User: An exposed leucine sits on a helix of my target, an ADF-H domain-containing protein from Ciona savignyi, facing a two-helix minibinder.

Target: MSANDAPLTGMELEMCTVDPKLLEISKKFRFRREKTTAAVTIKIQGETIVVDEEFDDITVEELAEELPDHSPRYMLYSYVLKHSDGRISYPLCFLSYSPEGCQLKNTVKFAGCRNALVKALGCGKVFSFRDKETLTEDWLKSQLSFFK

Starting binder: EVEIFSPGEVREIMRNYRILRGQLAEMMRELAAGKDTPLLRQPIQYTIDILQEVERRMAEHAAAQ

Expert: That is the target's Leu104, surrounded by the binder's Phe5, Ile13, Val54, Arg57 and Met58. Every structure and binding change here is computed, and none is measured.

User: What happens when the binder takes E3M and Q42T?

Expert: It ranks worse than the start. Glu3 grazes the target's Leu104, while methionine finds no lasting contact. Gln42 hydrogen-bonds to the target's Gln143, which the shorter threonine hardly reaches.

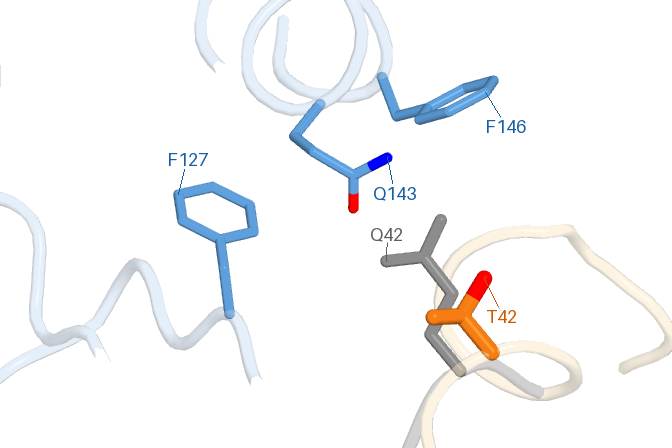
Q42T near Phe127, Gln143 and Phe146, with the old side chain gray, the new one orange and target residues blue. These views use one predicted model apiece and draw its polar contacts as dashes; only those that persist from model to model count as bonds in the text.

User: And E12D with I13E, both in helix 1?

Expert: Predicted affinity is far lower. The shorter Asp12 loses the salt bridge to the target's Lys109. Glu13 still touches the target's Lys105 but gives up Leu104, plausibly because a charge suits that greasy surface poorly.

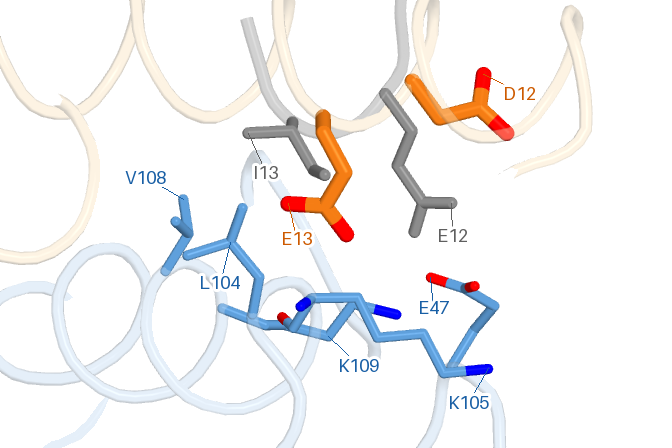
I13E and E12D beside Leu104, Lys105 and Lys109.

User: How about N16K and L39M?

Expert: Computed binding goes down. Lys16 adds the target's Met15 and Lys109 to its Val108 contact, but the binder's salt bridges to Lys105 and Lys109 disappear, perhaps through repulsion. Met39 keeps the target's Phe147 and loses Phe146.

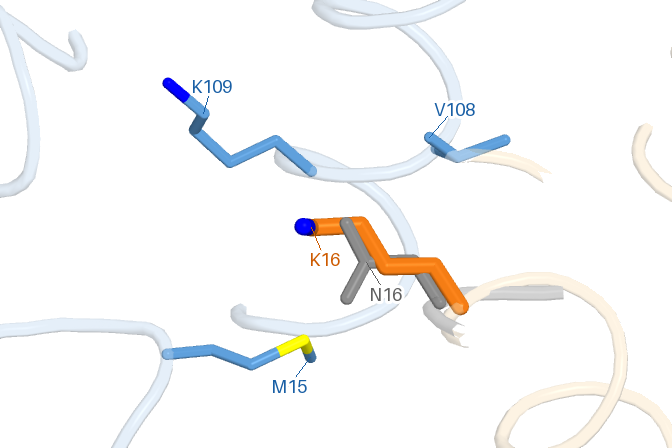
N16K with Met15, Val108 and Lys109.

User: The next step combines E3K, E9K and Y46W.

Expert: It ranks far worse, and no reliable placement emerges. Lysine replaces the binder's salt-bridge partner for the target's Lys105, and tryptophan may crowd the space Tyr46 fills by the target's Ser128. Both explanations are guesses.

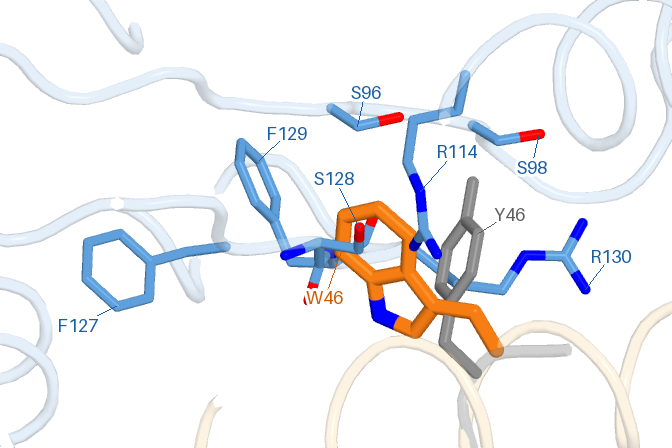
Y46W, laid onto the earlier pose, near Ser128, Phe129 and Arg130.

User: What do E12M, I50V and M58Q do?

Expert: The design is predicted to bind far worse. Met12 touches the target's Lys109 but cannot pair with its charge. Val50 keeps the target's Ala111 while losing Thr107 and Arg130, and the polar Gln58 lets go of Leu104.

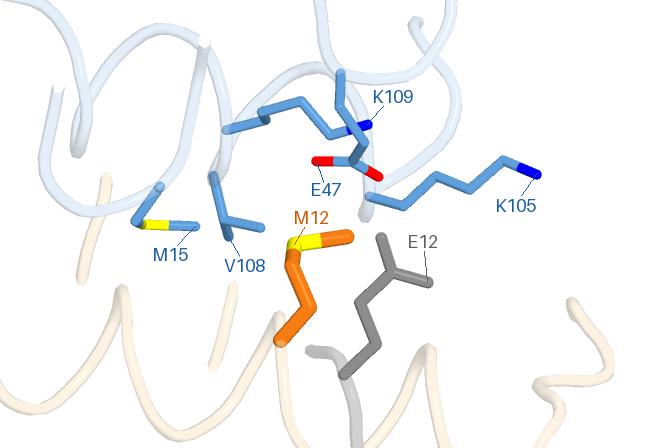
E12M near Glu47, Lys105 and Lys109.

User: And E3D with R57Y?

Expert: Predicted affinity is lower. Asp3 only brushes the target. Tyr57 still lies against the target's Leu104, but arginine's hydrogen bond to the Cys102 backbone is gone, a possible cause.

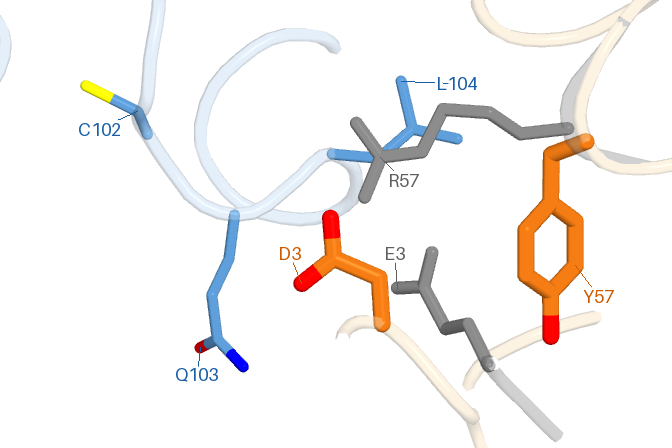
R57Y and E3D by Cys102, Gln103 and Leu104, with the old binder laid onto the new pose.

User: What about E3K and L20W?

Expert: Computed binding goes down sharply, and the pose is uncertain. Leu20 rests on the target's small Ala111, where tryptophan may not fit. However, E3K appears in both unplaced designs so far and could be responsible.

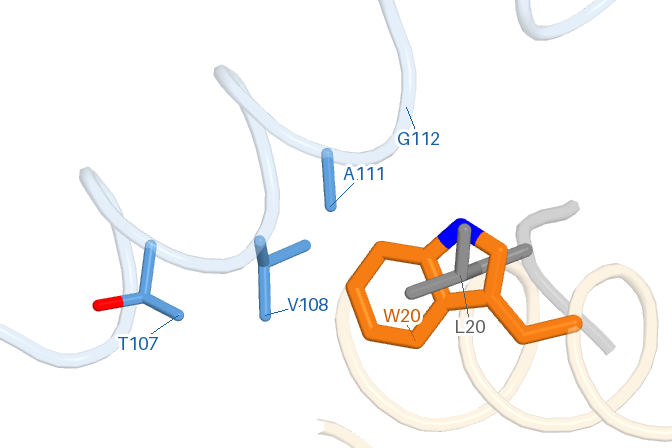
L20W near Val108, Ala111 and Gly112.

User: Next come E1S, E9D and I50T.

Expert: This ranks better and replaces the start as the current lead. Position 1 stays out of contact. Asp9 keeps the salt bridge to the target's Lys105 and now also nestles against it. Thr50 retains only the target's Ala111, much as valine does, so smaller size alone is an unconvincing explanation. Elsewhere, the binder's Gln23 gains a hydrogen bond to the target's Asn115, and Tyr46 trades the target's Phe129 and Arg130 for Ala111. Helix 2 seems to resettle, but no single mutation can take the credit.

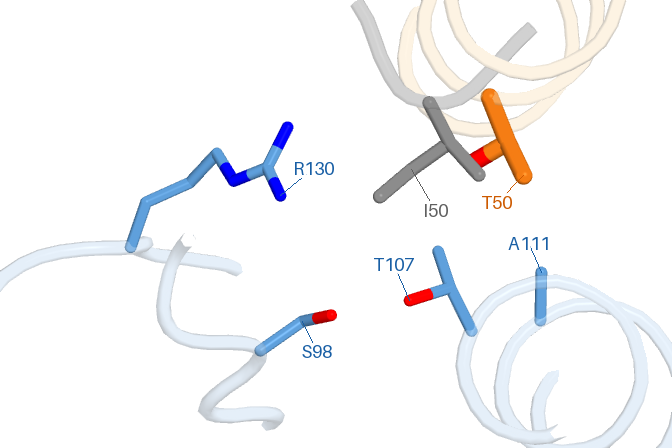
I50T with Thr107, Ala111 and Arg130.

User: On that lead, what do Q42L and V54I give?

Expert: They rank worse. Gln42 now leans on the target's Phe127, whereas leucine merely skims Val126. Ile54 touches the target's Val108 as well as Leu104, but the added contact does not rescue the pair.

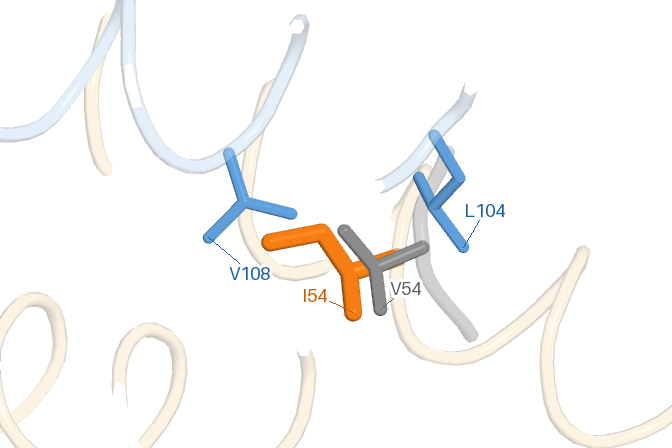
V54I beside Leu104 and Val108.

User: And I19K with P38I?

Expert: The ranking is about the same, so the current lead stays. Lys19 keeps the target's Met15 and drops Glu14, while position 38 has no lasting contact either way. Both positions seem tolerant.

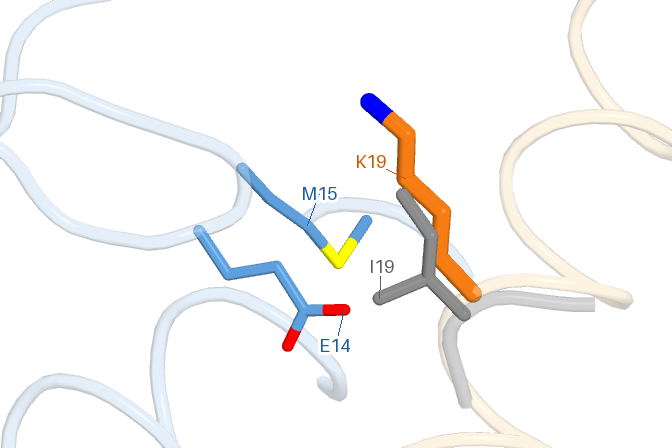
I19K near Glu14 and Met15.

User: How do E3Q, D9E and E12D fare?

Expert: Predicted affinity is much lower. Gln3 remains peripheral, while Glu9 and Asp12 lose their salt bridges to the target's Lys105 and Lys109. The charges are unchanged, so reach probably matters. Glu9 does form its bridge in the starting design, making the shortened position 12 the likelier problem.

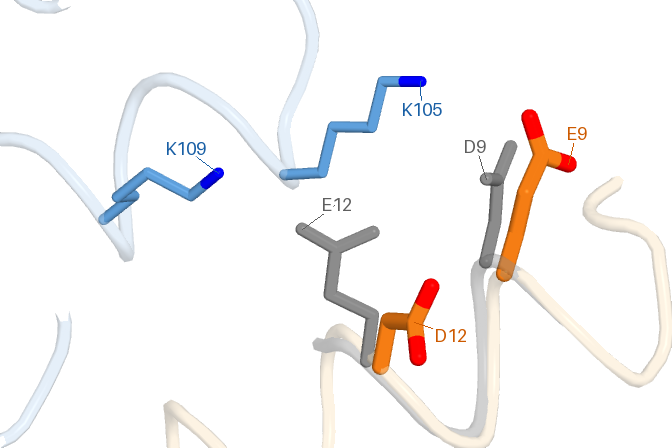
E12D and D9E facing Lys105 and Lys109.

User: What about I13L and R57M?

Expert: The pair is predicted to bind far worse. Leu13 keeps the target's Leu104 but swaps Lys105 for Val108. Met57, like tyrosine, preserves contact with Leu104 without the hydrogen bond to the target's Cys102, suggesting that hydrophobic contact alone is insufficient here.

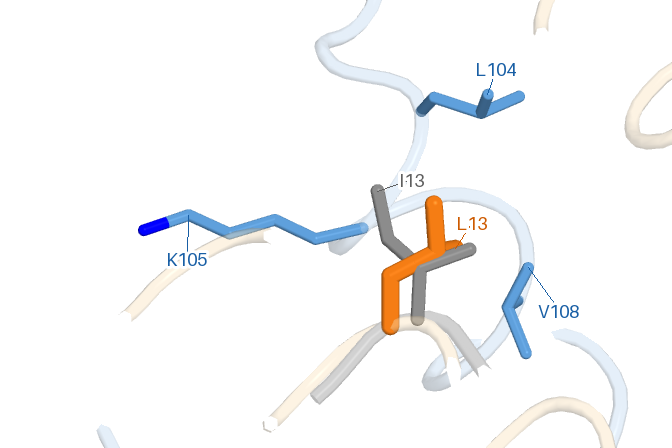
I13L among Leu104, Lys105 and Val108.

User: And Y46R with V54W?

Expert: They rank far worse, with no trustworthy pose. Tyr46 lies against the target's Ala111, Arg114 and Ser128, so arginine could meet a like charge. Tryptophan may also be too bulky for valine's place against the target's Leu104.

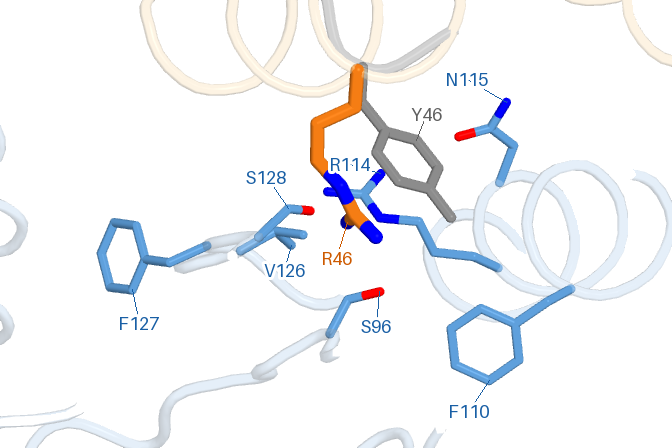
Y46R, laid onto the earlier pose, near Arg114, Val126 and Ser128.

User: The next step is R15K with L20Q.

Expert: Computed binding goes down. The binder's position 15 makes no stable contact. Gln20 leaves the target's Ala111, touching Gly112 and hydrogen-bonding to the Val108 backbone. Meanwhile, the binder's Gln23 loses its bonds to Gly112 and Asn115, so one new bond may cost better ones.

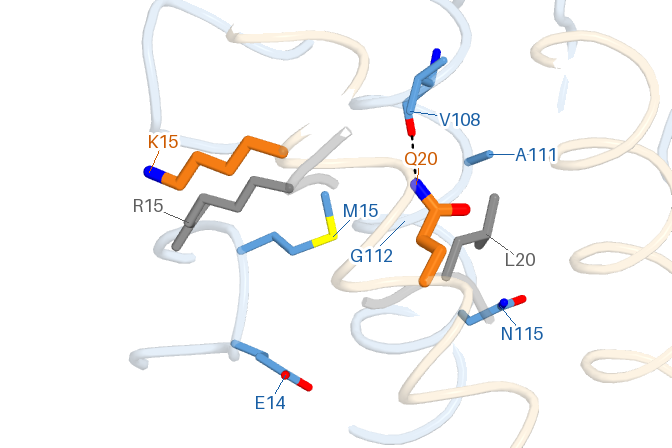
L20Q and R15K, with Met15, Val108, Ala111, Gly112 and Asn115.

User: What follows from I4K and P43T?

Expert: Predicted affinity is higher, and this becomes the current lead. Position 4 stays off the target. Pro43 only grazes the target's Arg114 and Asn115, whereas Thr43 sits against Asn115, and the binder's Leu39 gains the target's Val126. Removing a proline may also steady helix 2, though the mutations are not tested separately.

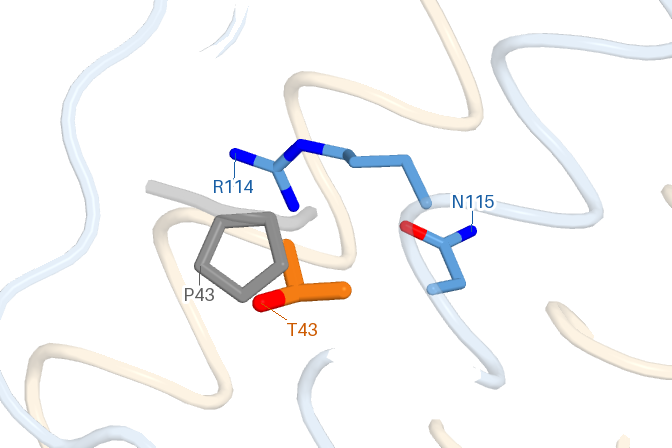
P43T beside Arg114 and Asn115.

User: And E3D, N16E and L39Y?

Expert: That design ranks far worse. Asp3 loses glutamate's hydrogen bond to the target's Leu104 backbone. Glu16 forms a salt bridge with the target's Lys109 as the binder's Glu12 loses its own, suggesting competition. Tyr39 adds the target's Val118 to Val126, without offsetting the losses.

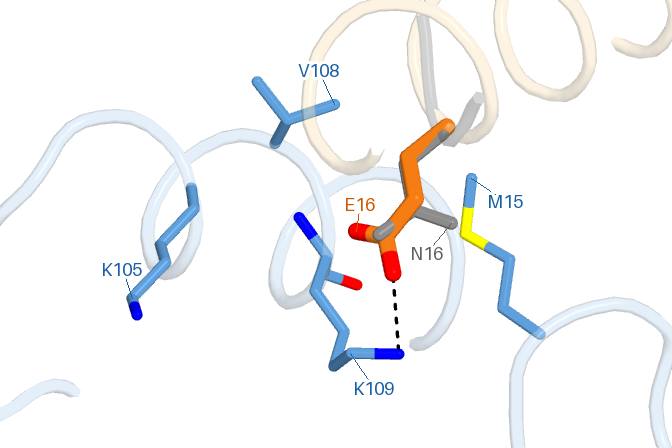
N16E near Met15, Val108 and Lys109.

User: Which design is best overall?

Expert: The one carrying E1S, I4K, E9D, P43T and I50T. It ranks far better than the start, with a confidently predicted interface.

Final binder: SVEKFSPGDVREIMRNYRILRGQLAEMMRELAAGKDTPLLRQTIQYTIDTLQEVERRMAEHAAAQ

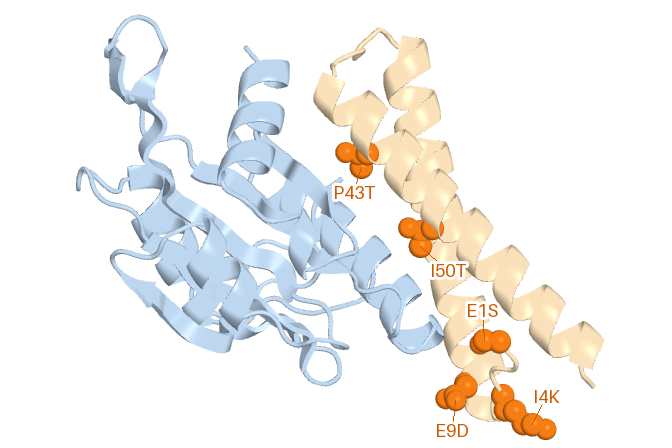
The final complex, with the target pale blue, the binder pale orange and changed side chains as orange spheres.

User: So what does this target want?

Expert: The predictions favor a hydrophobic collar around the target's Leu104, made of the binder's Phe5, Ile13, Val54 and Met58, with Glu3 and Arg57 hydrogen-bonding to the nearby backbone. They favor acids of suitable reach for the target's lysines: Asp9 for Lys105 and Glu12 for Lys109, with a neutral Asn16 alongside.

Farther along, the binder's Leu20, Tyr46 and Thr50 cover the target's Ala111, while the polar Gln23, Thr43 and Thr47 meet its Asn115. The binder's Glu30 and Glu53 pair with the target's Lys119 and Arg130, though neither is varied here.

The predictions disfavor designs that put tryptophan at binder positions 20, 46 or 54, lysine at 3 or 9, or a charge at 13 or 16, and those that replace Glu12 or Arg57. Because mutations always come in groups, these preferences are inferences.